# Fitting a helical minibinder to a Copia-like domain

An oily patch on a protein poses a problem of shape as well as chemistry. A partner gains by hiding it from water, provided its own side chains fit and nearby polar groups are not buried without partners. Here the target is a retrotransposon Copia-like N-terminal domain-containing protein from Nesidiocoris tenuis, and the site is a largely helical surface that mixes aromatic and aliphatic side chains with charged and polar ones.

Target sequence: MSIQKIDSLTRENYDTWKVLMEALLEKTDGIGYVNGEIVRPGIPVEGGTITPEVRQTAETNATKWDSADRKVRADIILAISPSEIKQVKDCRTSRELWLKLESIYESKGPARKASLLKKLMLHKMQEDHDVRDHISQFFDAVDKLQSMGVDIHPDLLTIMLLYSLPESFENFRCAIE

Starting binder: MEEEKKKLRKNLEVFKEVIKELIKEYKKKIKSSNSKHNESYVRLYFIAQRVQRIIKKGLKKAK

The 63-residue binder meets the site with two helices. All structures and binding effects described here are computed, and none has been measured. Each mutant is compared with the baseline, the best design up to that point.

## I54D

Binder residue I54, on the second helix, rests against the target's L162, F172 and I176. With aspartate in its place, predicted affinity falls, and the mutation is dropped. The mutant cannot be placed on the target with confidence, so its contacts are unknown. A carboxylate is costly to strip of water, and these nonpolar neighbours would probably offer little in return.

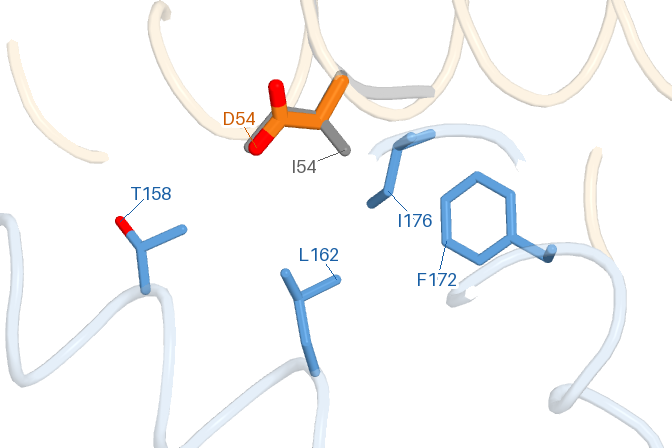
I54D overlaid on the baseline pose near target L162, F172 and I176, with the old side chain gray, the new one orange and target residues blue. Here and below, any dashes link polar atoms that lie close in one sampled model; the text goes by what most predictions agree on, which may be fewer bonds.

## A62L

A62, near the end of the binder's second helix, has no consistent contact with the target. The leucine mutant is predicted to bind much more tightly and becomes the baseline. L62 lies against target N171, F172 and A175. Its longer, branched side chain apparently covers surface that a methyl group cannot reach, extending the hydrophobic interface around F172.

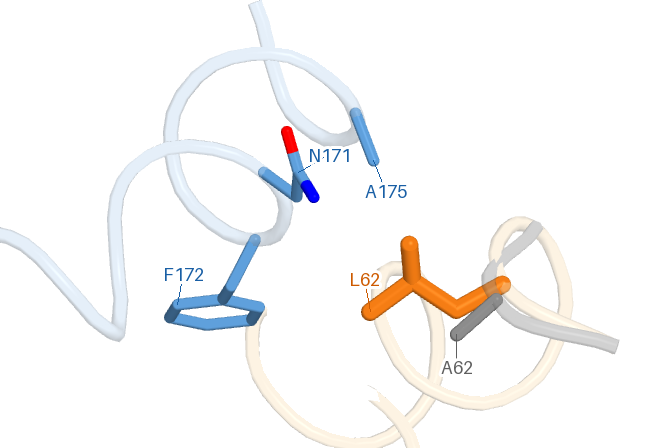
A62L with target N171, F172 and A175.

## S40K

On the binder's second helix, S40 hydrogen-bonds to target Q146. Lysine leaves predicted affinity about where it was, and serine stays. K40 forms a salt bridge with target D143, touches Q146 and hydrogen-bonds to S147, but the original hydrogen bonding to Q146 is gone. One set of polar interactions seems to have been traded for another of similar worth.

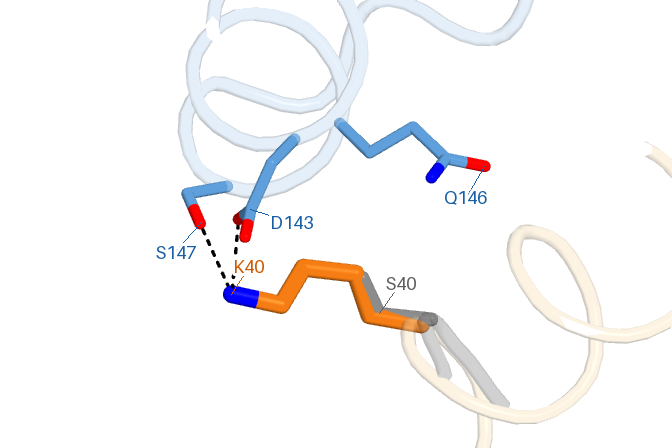
S40K with target D143, Q146 and S147.

## I47L

I47, in the middle of the binder's second helix, contacts target F139, P154 and L157. Predicted affinity rises with leucine, so the baseline now carries both I47L and A62L. L47 keeps F139 and L157, while binder R50 takes up the contact with P154. The two isomers are similarly oily, which suggests that shape matters: leucine branches farther from the backbone and may settle more easily here. It also generally suits a helix better.

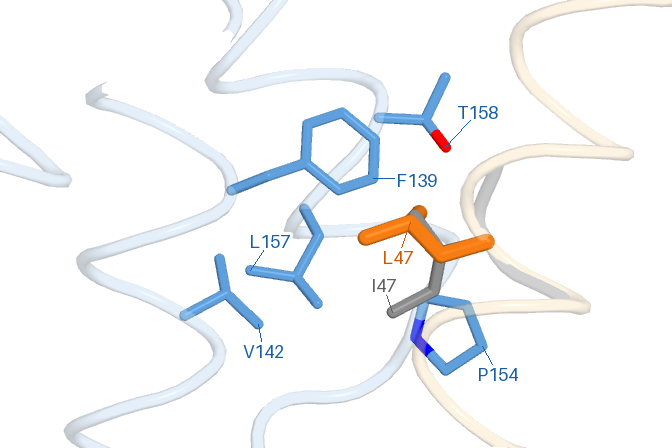
I47L near target F139, P154 and L157, with the old binder overlaid on the new pose.

## I55Y

Binder I55, also on the second helix, only grazes target F172. The tyrosine mutant is a poorer predicted binder and is set aside. Y55 does make fuller contact with F172, and binder F15 and L47 gain target L165 and P154, respectively. However, binder L8 loses F172, L44 loses Q146, and K57 loses a hydrogen bond to the backbone of I176. The ring may win its place by disturbing its neighbours' fit.

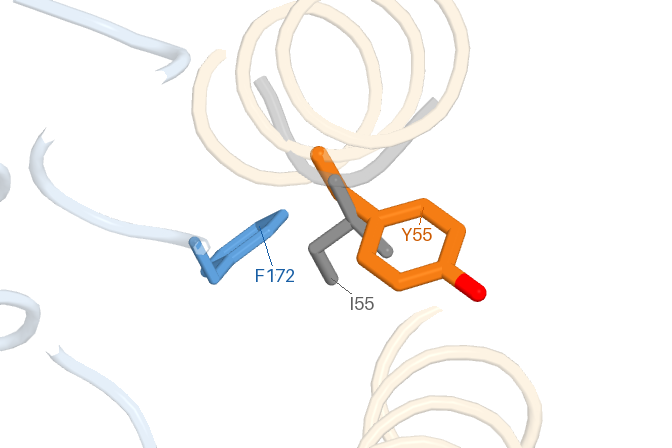
I55Y with target F172.

## S33Q

S33 lies in the loop between the binder's helices and makes no lasting target contact. With glutamine, predicted affinity is essentially unchanged, and the baseline stands. Q33 does not engage the target either. Binder K57 loses its contacts with target I176, a distant change with no evident cost.

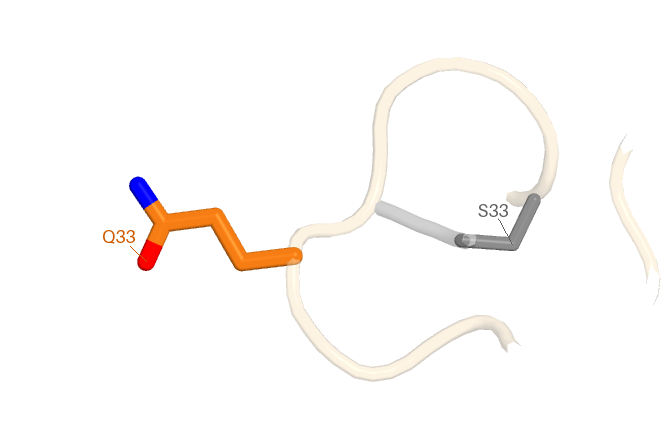
S33Q, with the old binder overlaid on the new pose and no target residue near enough to draw.

## S33F

The same loop serine, clear of the target, now becomes phenylalanine. This mutant is predicted to bind about as well as the baseline and is not kept. F33 also finds no partner. With a polar amide and an aromatic ring giving the same result, this position is probably too remote to matter much.

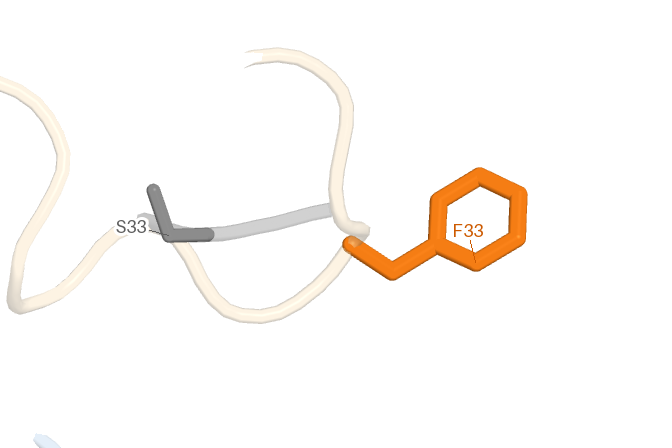
S33F, with no target residue near enough to draw.

## A48S

A48, on the binder's second helix, sits against target F139. Serine makes little difference to predicted affinity, so alanine remains. S48 preserves the F139 contact, although binder K57 loses its hydrogen bond to target I176. Serine is probably small enough to occupy much the same space, and its hydroxyl brings no apparent benefit.

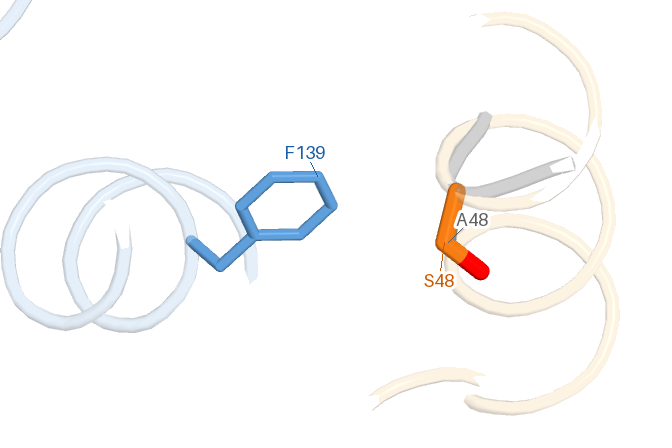
A48S with target F139.

## L8R

On the binder's first helix, L8 nestles against target F169 and F172. Arginine is predicted to weaken binding greatly and is rejected. R8 leaves both rings, instead touching target S168 and hydrogen-bonding to N171. Its binder neighbours shift too: N11 gains a hydrogen bond to S168 but loses V131, and F15 exchanges V131 and L161 for L165 and F169. The new polar interactions seem a poor substitute for leucine's close fit.

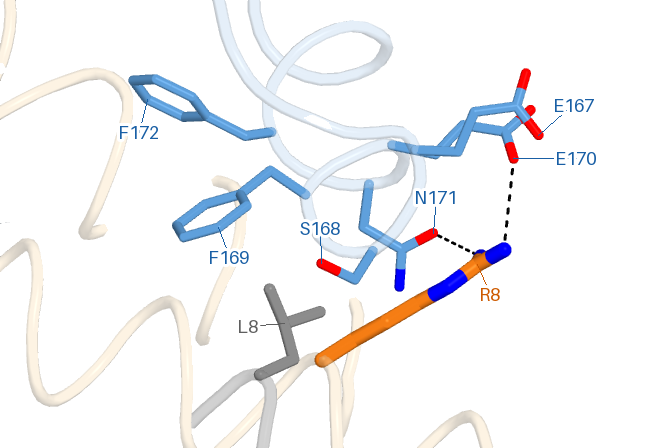
L8R among target S168, F169, N171 and F172.

## L8W

Tryptophan now replaces binder L8 beside target F169 and F172. Predicted affinity is far lower, and leucine stays. W8 touches N171 and F172 but not F169, while binder F15 loses target V131 and K57 loses I176. Being hydrophobic is evidently not enough, since the broad, rigid indole seems unable to sit where leucine does.

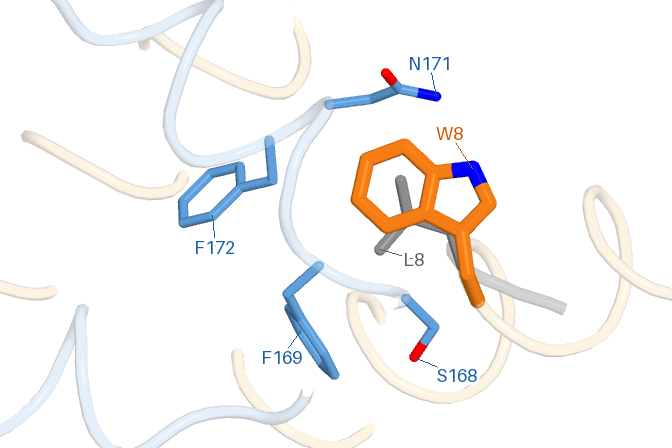
L8W among target S168, F169, N171 and F172.

## L47F

The baseline's L47 contacts target F139 and L157. Phenylalanine produces no appreciable change in predicted affinity and is not adopted. F47 retains both partners and adds target F138 and T158, while binder R43 slips off Q146. There appears to be room for a ring, but touching more residues does not necessarily mean fitting better.

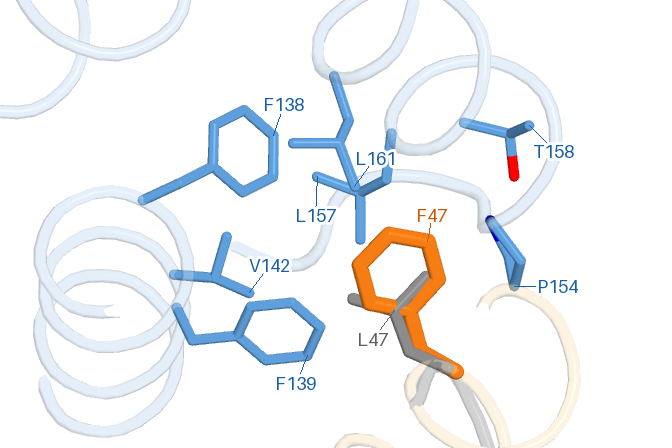
L47F with target F138, F139, L157 and T158.

## F15N

F15, on the binder's first helix, lies against target V131, I135 and L161. With asparagine, predicted affinity falls sharply, so the ring is retained. No reliable bound arrangement emerges for the mutant. A short polar amide would probably leave a gap among these aliphatic side chains, none of which can hydrogen-bond to it.

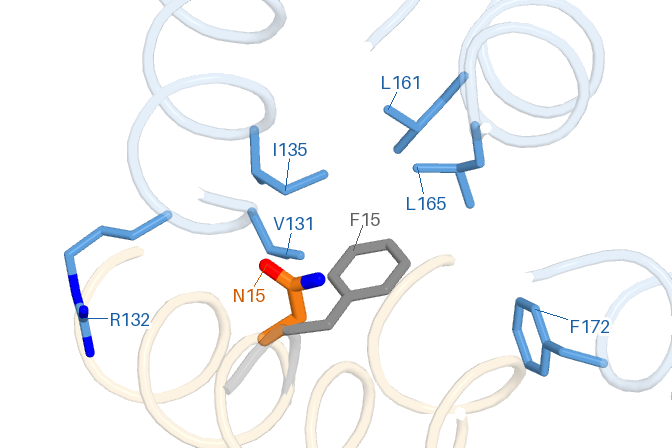
F15N overlaid on the baseline pose near target V131, I135 and L161.

## R43K

R43, on the binder's second helix, leans against target Q146 and forms a salt bridge with D151. The lysine mutant has much the same predicted affinity, and the baseline keeps arginine. K43 reproduces both interactions, suggesting that either long, positively charged side chain can do this job.

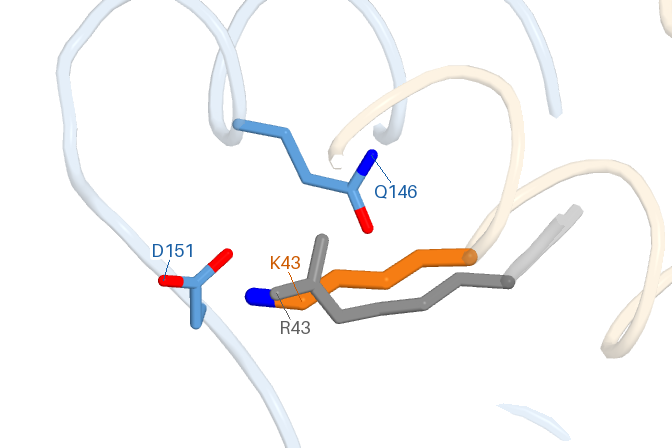
R43K with target Q146 and D151.

## L8Y

Binder L8, the partner of target F169 and F172, is changed to tyrosine. The result is a much poorer predicted binder, and it is discarded. Y8 touches both rings and N171, and hydrogen-bonds to the backbone of F172. Binder F15 and I54 gain F172, but L62 loses N171 and K57 loses I176. These contacts alone do not explain so large a drop. Since arginine, tryptophan and tyrosine are all bigger than leucine, limited room is a plausible common cause.

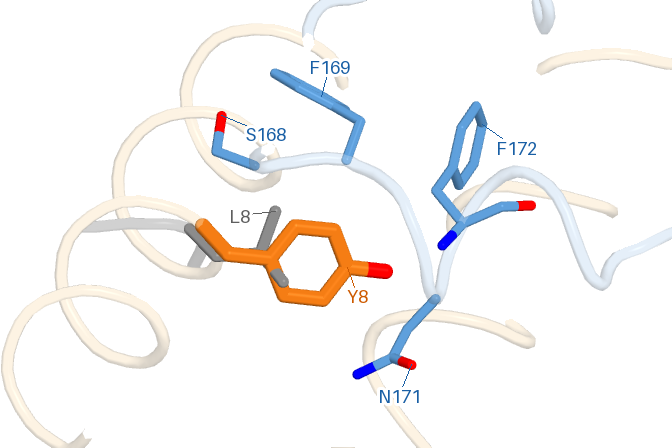
L8Y among target S168, F169, N171 and F172.

## K31F

K31, at the end of the binder's first helix, has no stable target contact. Predicted affinity holds level with phenylalanine, and the mutation is not carried forward. F31 stays clear of the target too, so its ring presumably has nothing there to cover.

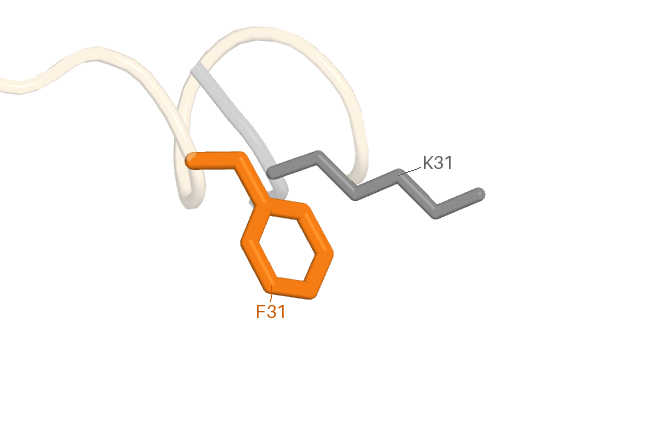
K31F, with no target residue near enough to draw.

## L47R

Binder L47, lodged against target F139 and L157, is replaced by arginine. This mutant is predicted to bind far more weakly, leaving the baseline as it is. The binder adopts a different pose, in which R47 touches target I176 and hydrogen-bonds to its backbone. The original spot accepts isoleucine, leucine and phenylalanine, so the cost of burying a charge there is a likely reason for the move.

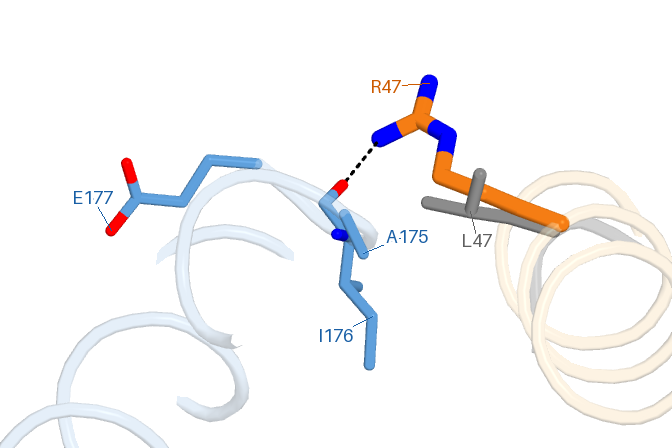
L47R near target A175, I176 and E177, with the old binder overlaid on the new pose.

## K57R

K57, on the binder's second helix, touches target I176 and hydrogen-bonds to its backbone. Arginine is predicted neither to strengthen nor to weaken binding noticeably, and lysine stays. R57 keeps the hydrogen bond but loses the close packing, which apparently contributes little.

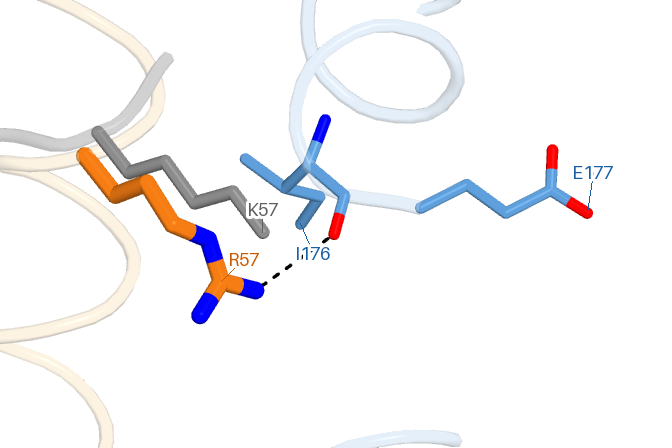
K57R with target I176 and E177.

## H37N

H37 sits early in the binder's second helix, without any persistent target contact. The asparagine mutant is a comparable predicted binder and is not taken up. N37 finds no target partner either, consistent with a position outside the interface.

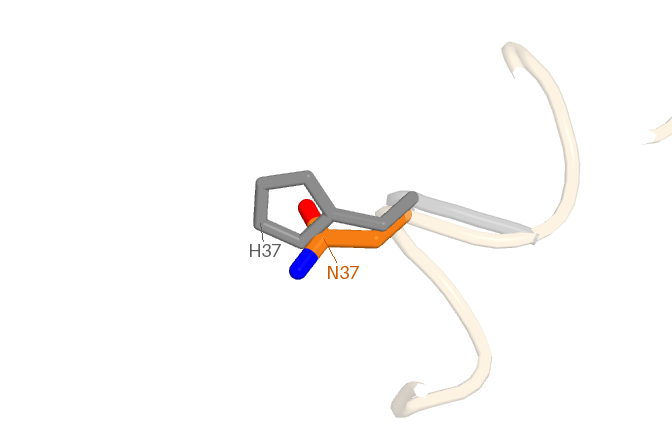
H37N, with the old binder overlaid on the new pose and no target residue near enough to draw.

## K57L

Leucine replaces binder K57, which contacts target I176 and hydrogen-bonds to its backbone. Predicted affinity scarcely moves, and the baseline is retained. L57 merely brushes I176, and its side chain cannot form a hydrogen bond. That bond therefore seems dispensable, and its loss is unlikely to explain the lower predicted affinity of I55Y, L8W or L8Y.

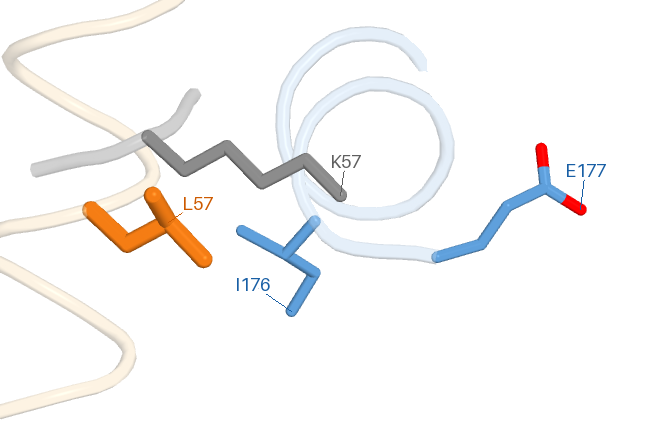
K57L with target I176 and E177.

## The resulting design

The best design carries I47L and A62L. It is predicted to bind much more tightly than the starting binder, and its interface is modelled with confidence.

Final binder: MEEEKKKLRKNLEVFKEVIKELIKEYKKKIKSSNSKHNESYVRLYFLAQRVQRIIKKGLKKLK

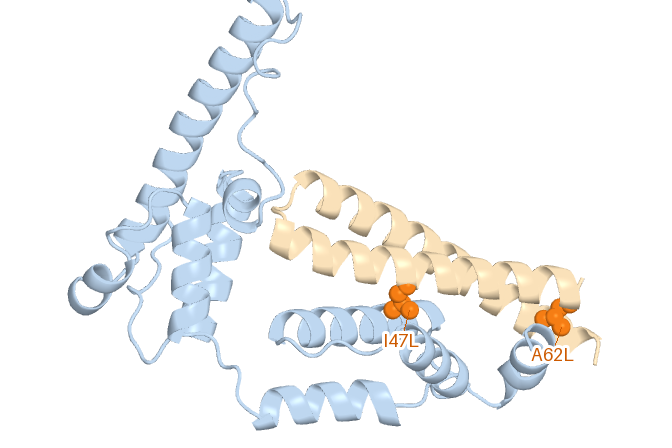
The whole final complex, with the target pale blue, the binder pale orange and the side chains that differ from the start shown as orange spheres.

## What this target wants from a binder

The predictions favor well-fitted hydrophobic side chains along both binder helices. These include leucine at 8 against target F169 and F172, phenylalanine at 15 against V131, I135 and L161, and isoleucine at 54 against I176. At 47, beside target F139 and L157, leucine is preferred to isoleucine, and phenylalanine does about as well as leucine. The largest predicted gain comes from leucine at 62, which reaches target N171, F172 and A175. Binder L12, V18, I19, L22, Y26, L44 and V51 add further nonpolar contact, though their individual importance is untested.

The polar margins look more forgiving. Binder position 40 takes serine or lysine, 43 takes either arginine or lysine opposite target D151, and 57 tolerates even leucine. Position 48 accepts alanine or serine, while the changes tried at 31, 33 and 37, away from the target, have little predicted effect.

The predictions argue against charge at binder positions 8, 47 and 54, a small polar residue at 15, and bulky aromatic rings at 8 or 55. They favor covering more of the target's nonpolar surface without crowding the side chains that already fit.